Target, a DUF3303 domain-containing protein from a Deltaproteobacteria bacterium: MLFHIQATHSYETCLANDPEKKKILRDALKSAEQKGVKIHNLVSSRPAHTLWMIVEAETFEAIDEMFEPIRAMTDAVINPVMALPAS

Starting nanobody: QVQLQESGGGLVQAGGSLRLSCAASGTIDDVLRTGWYRQAPGKERELVASITDYGITEYADSVKGRFTISRDNAKNTVYLQMNSLKPEDTAVYYCAVLLLFEGPYFSVKTYWGQGTQVTVSS

Predicted starting complex, target first:
Amino acid sequence: MLFHIQATHSYETCLANDPEKKKILRDALKSAEQKGVKIHNLVSSRPAHTLWMIVEAETFEAIDEMFEPIRAMTDAVINPVMALPAS
Amino acid sequence: QVQLQESGGGLVQAGGSLRLSCAASGTIDDVLRTGWYRQAPGKERELVASITDYGITEYADSVKGRFTISRDNAKNTVYLQMNSLKPEDTAVYYCAVLLLFEGPYFSVKTYWGQGTQVTVSS
Repeated sequence: MLFHIQATHSYETCLANDPEKKKILRDALKSAEQKGVKIHNLVSSRPAHTLWMIVEAETFEAIDEMFEPIRAMTDAVINPVMALPAS
Repeated sequence: QVQLQESGGGLVQAGGSLRLSCAASGTIDDVLRTGWYRQAPGKERELVASITDYGITEYADSVKGRFTISRDNAKNTVYLQMNSLKPEDTAVYYCAVLLLFEGPYFSVKTYWGQGTQVTVSS
């Protein structure tokens, strides 16, 4: 199943100025496939304090496990999605 | 900043073996996944095998049990061992790397090699 993830953080959890929080997020992203989450794309906006991901996973539980180390750092919106034909 | 150099392609008889190499150079600190893809004439490019930084592998059903992907972290090189080759394996093989960038904020980007021809004669 394909999922779209929007993860937003507050100024108090801002990653740009916190090397420890950036390391926690980097490690979660690098280990995602161990938890059954394949990352297809990831982009971010500094002004929006937001990451967007397209991921593939068999279950929602896999995504929940991936997010466990970063749960206190982000508010995530996770939707199942479908790929459409390119125009 | 990342350059991929594929090698090891060539002509081989059916039932033979080849080993492809993908050497990465440049800024390569955070590789999420390295993969081999192939494209035969008139067909879409397809995933053959991939390996993550943690050693998690994925294989296309058509190559499972015949191909093995492996990684040498010291050399930043990924290998594809292709055994029991069939004429249907004839294609241009591409190395691709999914890289995590840690600029002001995270992003990912895929880098592709130029491809290496594999030809399996019957």

The site spans a helical stretch of the target, from Lys22 to Gln34, and a strand, from Lys38 to Ser44, with Arg46 and Leu51 nearby. Nanobody numbering is sequential, and the baseline is the best design so far. Every structure and outcome here is computed, not measured.

## Design 1

Q: Might D30N, Y54G and L98F be expected to weaken binding?

A: No, predicted binding improves, making this the baseline. In CDR1, Asn30 gives up a salt bridge to target Lys30. In CDR2, Gly54 sheds tyrosine's packing on target Lys30, Ser31 and Gln34, while CDR3's Phe98 only grazes the strand. Binder Leu32 moves onto target Glu33 and Ile39, so removing bulk may help the loops settle.

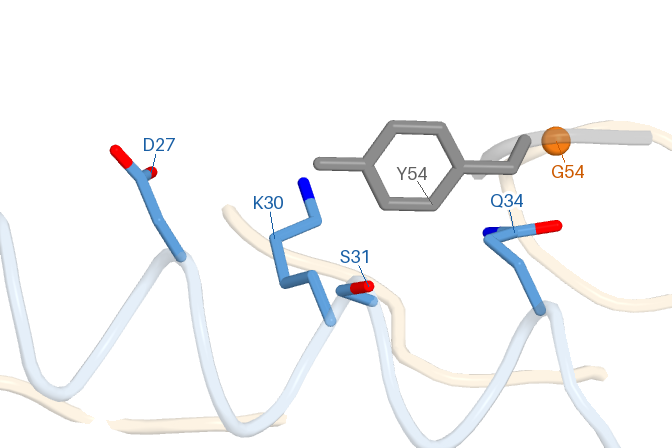
Y54G near target Lys30, Ser31 and Gln34, with the old side chain gray, the new orange and target residues blue. Here and below, any dashes link polar atoms that lie close in one sampled model; the text goes by what most predictions agree on, which may be fewer bonds.

## Design 2

Q: How does the CDR3 pair E102D and S107V fare?

A: About equally in the prediction, so the baseline stays. The shorter Asp102 keeps the salt bridge to target Arg26, and Val107, like serine, only brushes target Leu42.

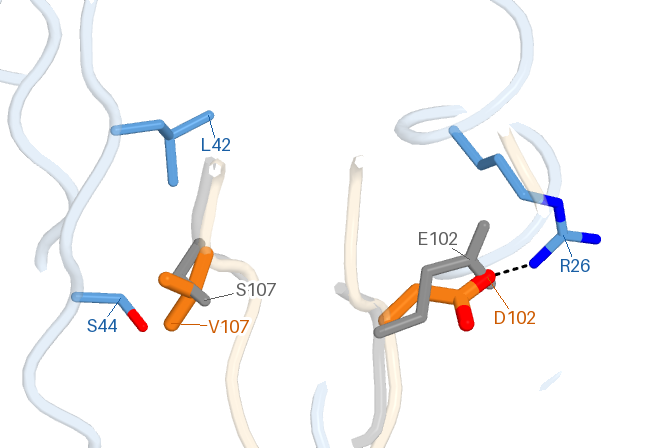
E102D and S107V with target Arg26, Leu42 and Ser44.

## Design 3

Q: Do E102N, P104E and T110S, all in CDR3, affect binding?

A: They seem to: predicted binding weakens. Neutral Asn102 loses the salt bridge to target Arg26, Glu104 gains one to Arg46, and Ser110 drifts from His40. Losing the original bridge or proline's rigidity may outweigh the gain.

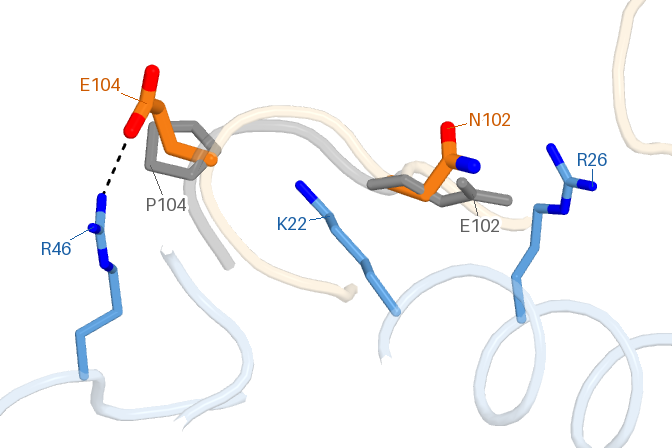
E102N and P104E with target Lys22, Arg26 and Arg46.

## Design 4

Q: Would I56V and F106W compromise the binder's hold?

A: Unlikely; the modelled hold tightens, and this becomes the baseline. CDR2's Val56 rests on target Gln34 as isoleucine did. CDR3's Trp106 keeps phenylalanine's contacts with target Lys22, Leu25 and Arg26, reaches Leu51 and adds a backbone hydrogen bond with Ser44. The larger ring plausibly fills this space better.

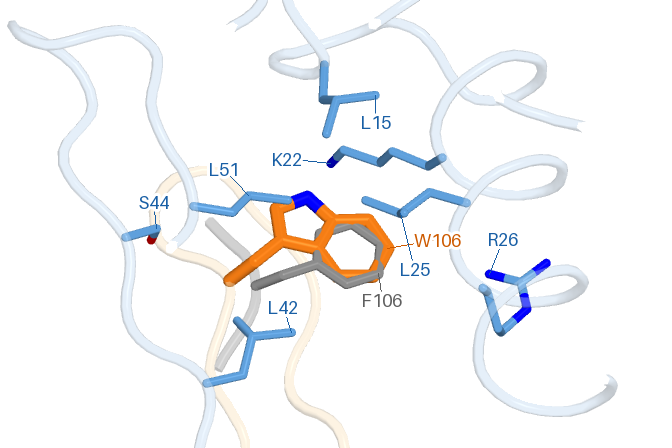
F106W among target Lys22, Leu25, Arg26, Ser44 and Leu51.

## Design 5

Q: Do T52S, F101L and V108T hurt or help?

A: Neither, by prediction, so the baseline stays. CDR2's Ser52 trades a hydrogen bond to target Gln34 for contact with Glu33. In CDR3, position 101 still has no steady partner, while Thr108 exchanges valine's packing on target Ile39 for hydrogen bonds to Asn41 and the Leu42 backbone. Gains and losses may cancel.

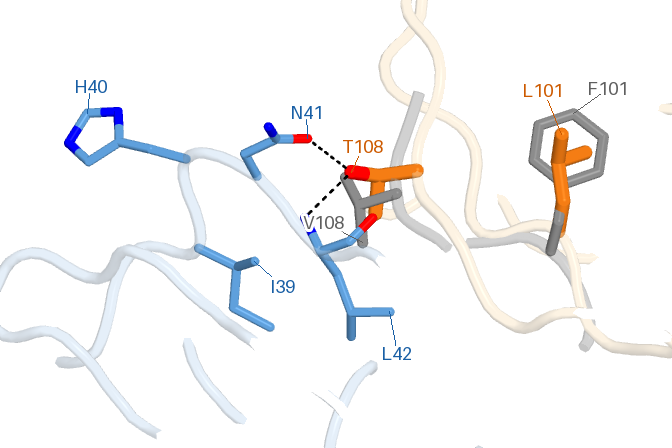
V108T and F101L with target Ile39, Asn41 and Leu42.

## Design 6

Q: Should we expect poorer binding from L32N, R33W and W106Y?

A: Yes, far poorer binding is expected, and no reliable pose emerges. The mutations replace Trp106 and two CDR1 contacts: Leu32 against target Glu33 and Ile39, and Arg33, which salt-bridges Glu33 and hydrogen-bonds to the strand. Tryptophan cannot supply that charge, though any of the changes could be responsible.

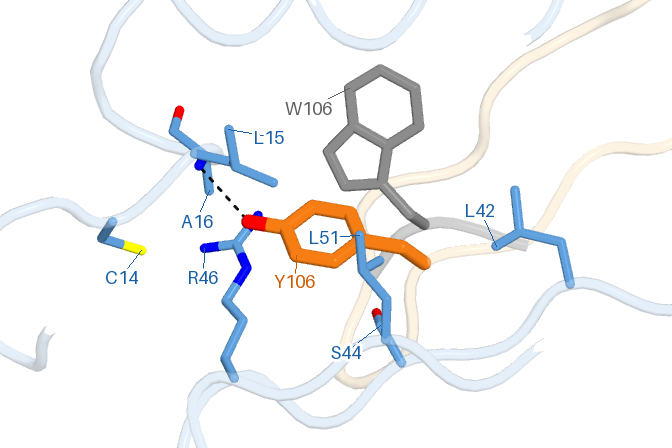
W106Y with target Leu15, Ser44, Arg46 and Leu51.

## Design 7

Q: How does a design with L32Y, G103D and P104Y compare?

A: It fares far worse in the model, and the pose shifts. Tyr32 lands on target Leu42 instead of Glu33 and Ile39, and binder Arg33 loses its salt bridge. In CDR3, Asp103 hydrogen-bonds to target Asn17 and Lys22, and Tyr104 leans on Arg46. Tyrosine may be too bulky for leucine's place.

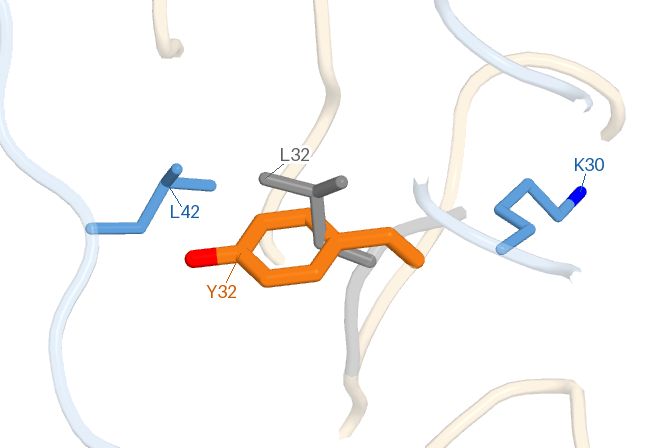
L32Y with target Lys30 and Leu42, the old binder laid onto the new pose.

## Design 8

Q: Do G54Y, W106F and V108L change binding?

A: Apparently so: predicted binding weakens sharply. Tyr54 regains its helix contacts but loses glycine's backbone hydrogen bond to target Gln34. Phe106 gives up target Leu51 and a hydrogen bond with Ser44, while Leu108 adds contact with His40. Extra packing evidently need not mean a better fit.

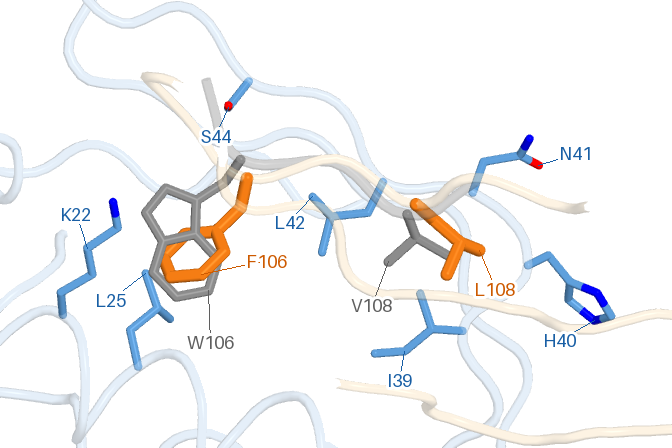
W106F and V108L with target Leu25, His40, Leu42 and Ser44.

## Design 9

Q: Would T52S and G103E loosen the hold?

A: Unlikely; the predicted hold is about the same, and the baseline stays. Ser52 again loses the hydrogen bond to target Gln34. Glu103 forms a salt bridge to target Arg46 where glycine had no steady contact, perhaps compensating.

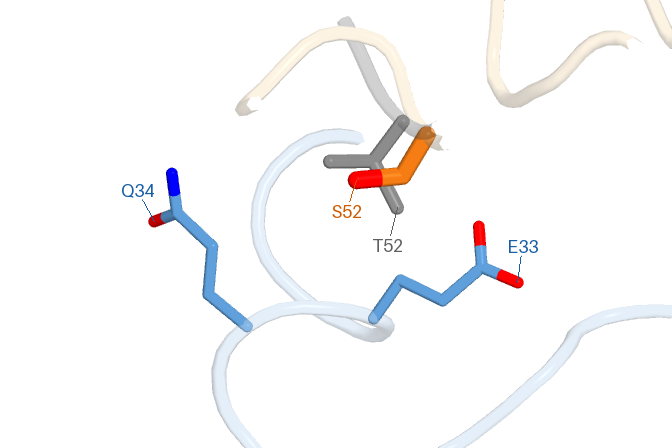
T52S with target Glu33 and Gln34.

## Design 10

Q: Do T52S and F101L help or hurt?

A: They hurt predicted binding. The hydrogen bond to target Gln34 goes, Leu101 finds no partner, and binder Leu32 and Val108 leave target Ile39. Design 5 differs only by V108T and holds level, suggesting that threonine helps there.

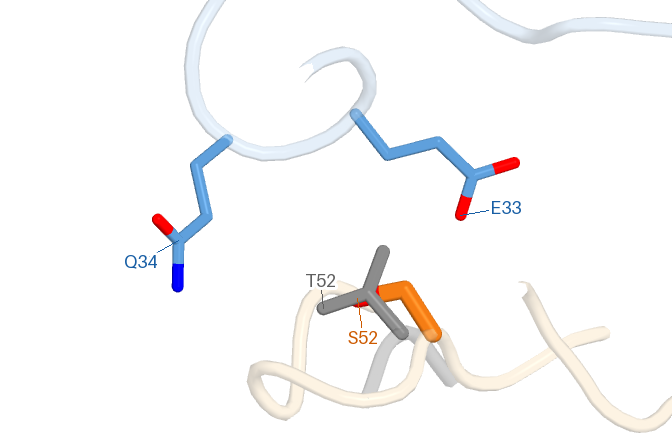
T52S beside target Glu33 and Gln34.

## Design 11

Q: Might L32N, G55L and T110L bind more poorly?

A: Yes, much poorer binding is predicted, with no dependable pose. Gly55 in CDR2 and Thr110 only skim target Gln34 and His40 in the baseline, so leucines might crowd them. Polar Asn32 also removes the hydrophobic side chain that lay against target Ile39.

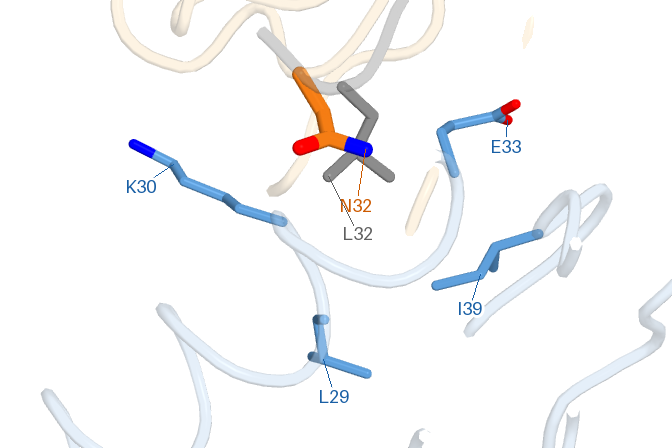
L32N with target Leu29, Lys30, Glu33 and Ile39.

## Design 12

Q: How does the combination of V31I, G103E and V108T fare?

A: Better in the prediction, and it becomes the baseline. CDR1's Ile31 loses valine's faint touch on target Lys30. Glu103 now salt-bridges target Lys22. Thr108 loses packing on target Ile39 and Asn41 but keeps its backbone pairing with Leu42 and adds a side-chain hydrogen bond to that backbone. These polar contacts plausibly explain the gain.

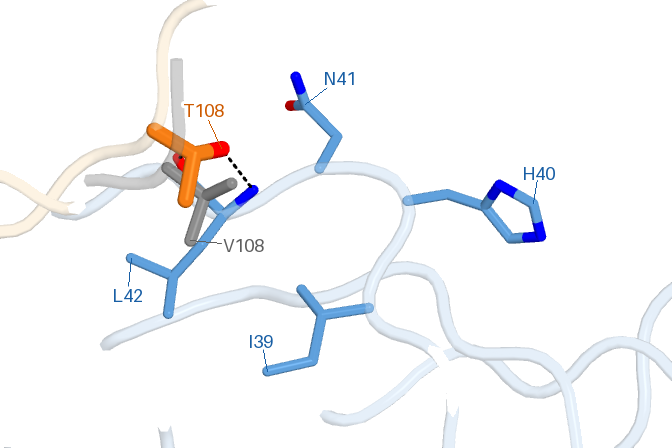
V108T along target Ile39, His40, Asn41 and Leu42.

## Design 13

Q: Do L32Y, R33Y and W106K affect binding?

A: They seem to: predicted binding falls steeply, leaving no trustworthy pose. Leu32, now resting on target Lys30, becomes bulkier, and position 33 loses the charge that paired with target Glu33. Lys106 puts a positive charge where tryptophan lay among target leucines, Lys22 and Arg26, probably a poor match.

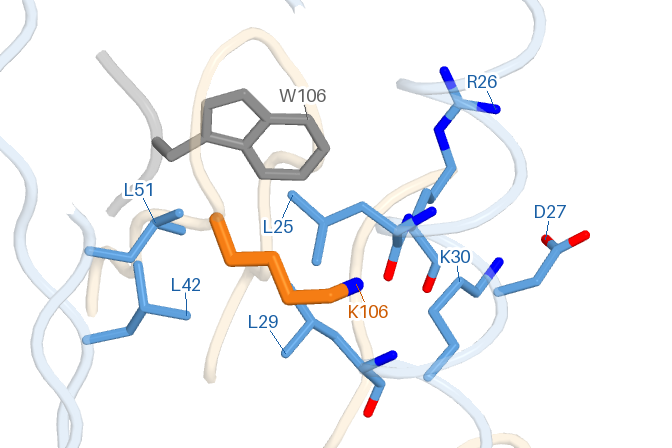
W106K near target Leu25, Arg26, Leu29 and Leu51, the variant laid onto the earlier design's pose.

## Design 14

Q: Would R33F, E102D and T108Q compromise the hold?

A: Yes, severely in the model, which cannot place the binder confidently. Asp102 was tolerated in design 2, so suspicion falls on losing Arg33's salt bridge to target Glu33, or on replacing the compact Thr108 against target Leu42.

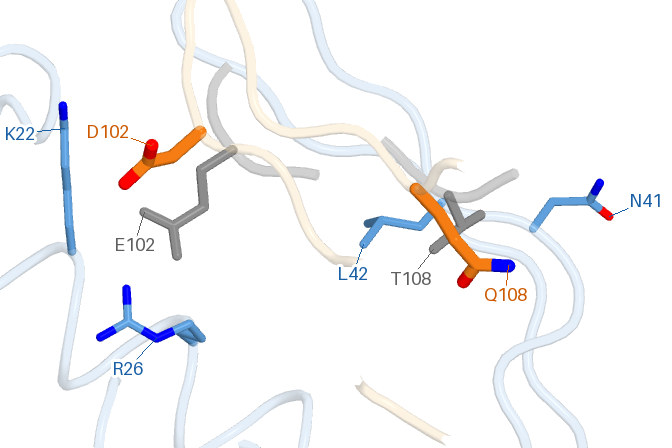
T108Q and E102D with target Lys22, Arg26, Asn41 and Leu42.

## Design 15

Q: Do F98L, W106F and T108V hurt or help?

A: They hurt predicted binding. Leu98 loses phenylalanine's packing on target Ile39 and His40. Phe106 still reaches target Leu51 but drops a hydrogen bond with Ser44, and Val108 lacks the hydroxyl that bonded to Leu42. Binder Asp53 also loses its salt bridge to target Lys30, so the cost may be shared.

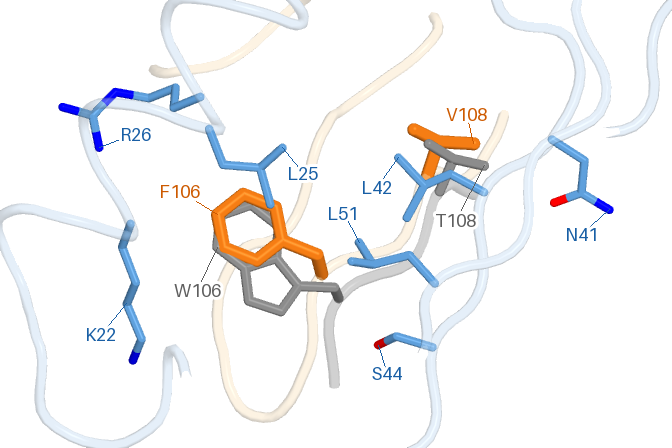
W106F and T108V with target Leu25, Leu42, Ser44 and Leu51.

## Design 16

Q: Might L32I, D53L and G54M be expected to weaken binding?

A: Yes, the expected loss is large. Ile32 still lies against target Lys30, but CDR2's Leu53 cannot keep aspartate's salt bridge to it. Met54 packs on target Gln34 in place of glycine's backbone hydrogen bond. This patch appears to prefer polar contacts over hydrophobic bulk.

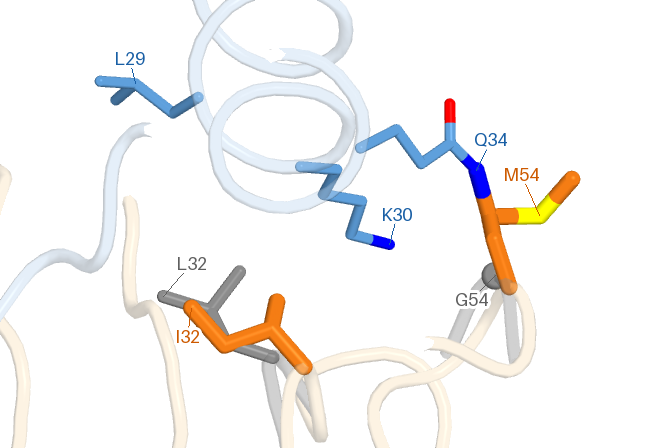
L32I and G54M with target Leu29, Lys30 and Gln34.

## Design 17

Q: How do D53S, E58D and E102T fare against the baseline?

A: Far worse in the prediction, with no convincing pose. Ser53 and Thr102 remove the acids paired with target Lys30 and Arg26, and CDR2's Asp58 shortens the one paired with Lys38. Disturbing these salt bridges together is the likely cause.

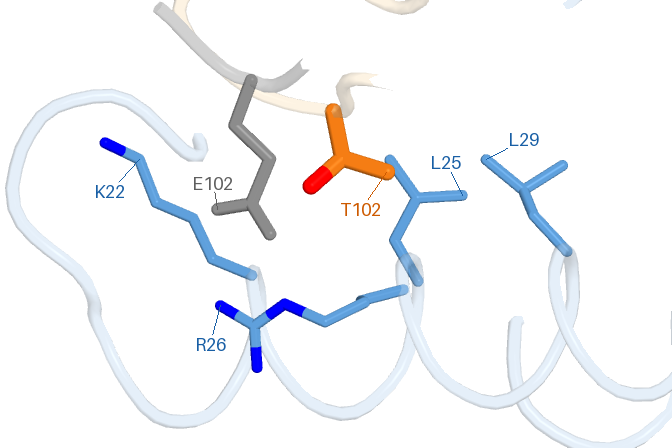
E102T near target Lys22 and Arg26, the variant laid onto the earlier design's pose.

## What the target wants

Design 12 is the overall best: QVQLQESGGGLVQAGGSLRLSCAASGTIDNILRTGWYRQAPGKERELVASITDGGVTEYADSVKGRFTISRDNAKNTVYLQMNSLKPEDTAVYYCAVFLLFEEPYWSTKTYWGQGTQVTVSS

It carries D30N, V31I, Y54G, I56V, L98F, G103E, F106W and V108T. Its predicted binding is far better than the starting nanobody's, with moderate confidence in the interface.

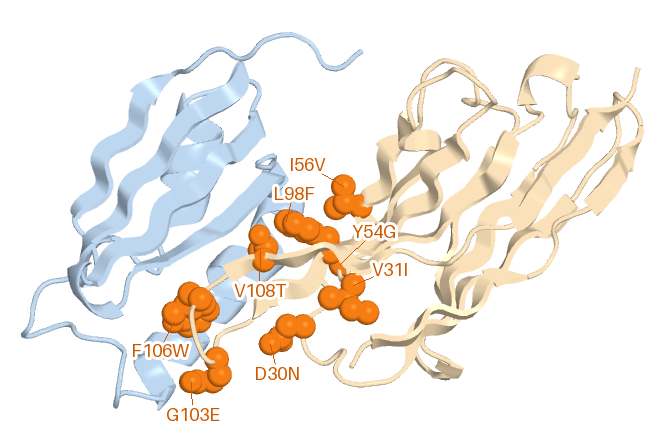
The final complex, target pale blue and binder pale orange, with side chains that differ from the start as orange spheres.

The predictions favor acidic binder residues facing the target's positive charges: Asp53 for Lys30, Glu58 for Lys38, Glu102 or Asp102 for Arg26, and Glu103 for Lys22. Binder Arg33 supplies the opposite charge for target Glu33.

They also favor binder Trp106 against target Leu25, Leu29 and Leu51, with hydrogen bonds to Ser44. Along the target strand, Phe98 covers Ile39 and His40, and the small, polar Thr108 bonds to the Leu42 backbone.

Designs that replace Leu32, Arg33, Asp53 or Trp106, or put bulk back at Gly54, all have poorer predicted binding. Those mutations always come with others, so their individual costs are uncertain, but the predictions favor avoiding them.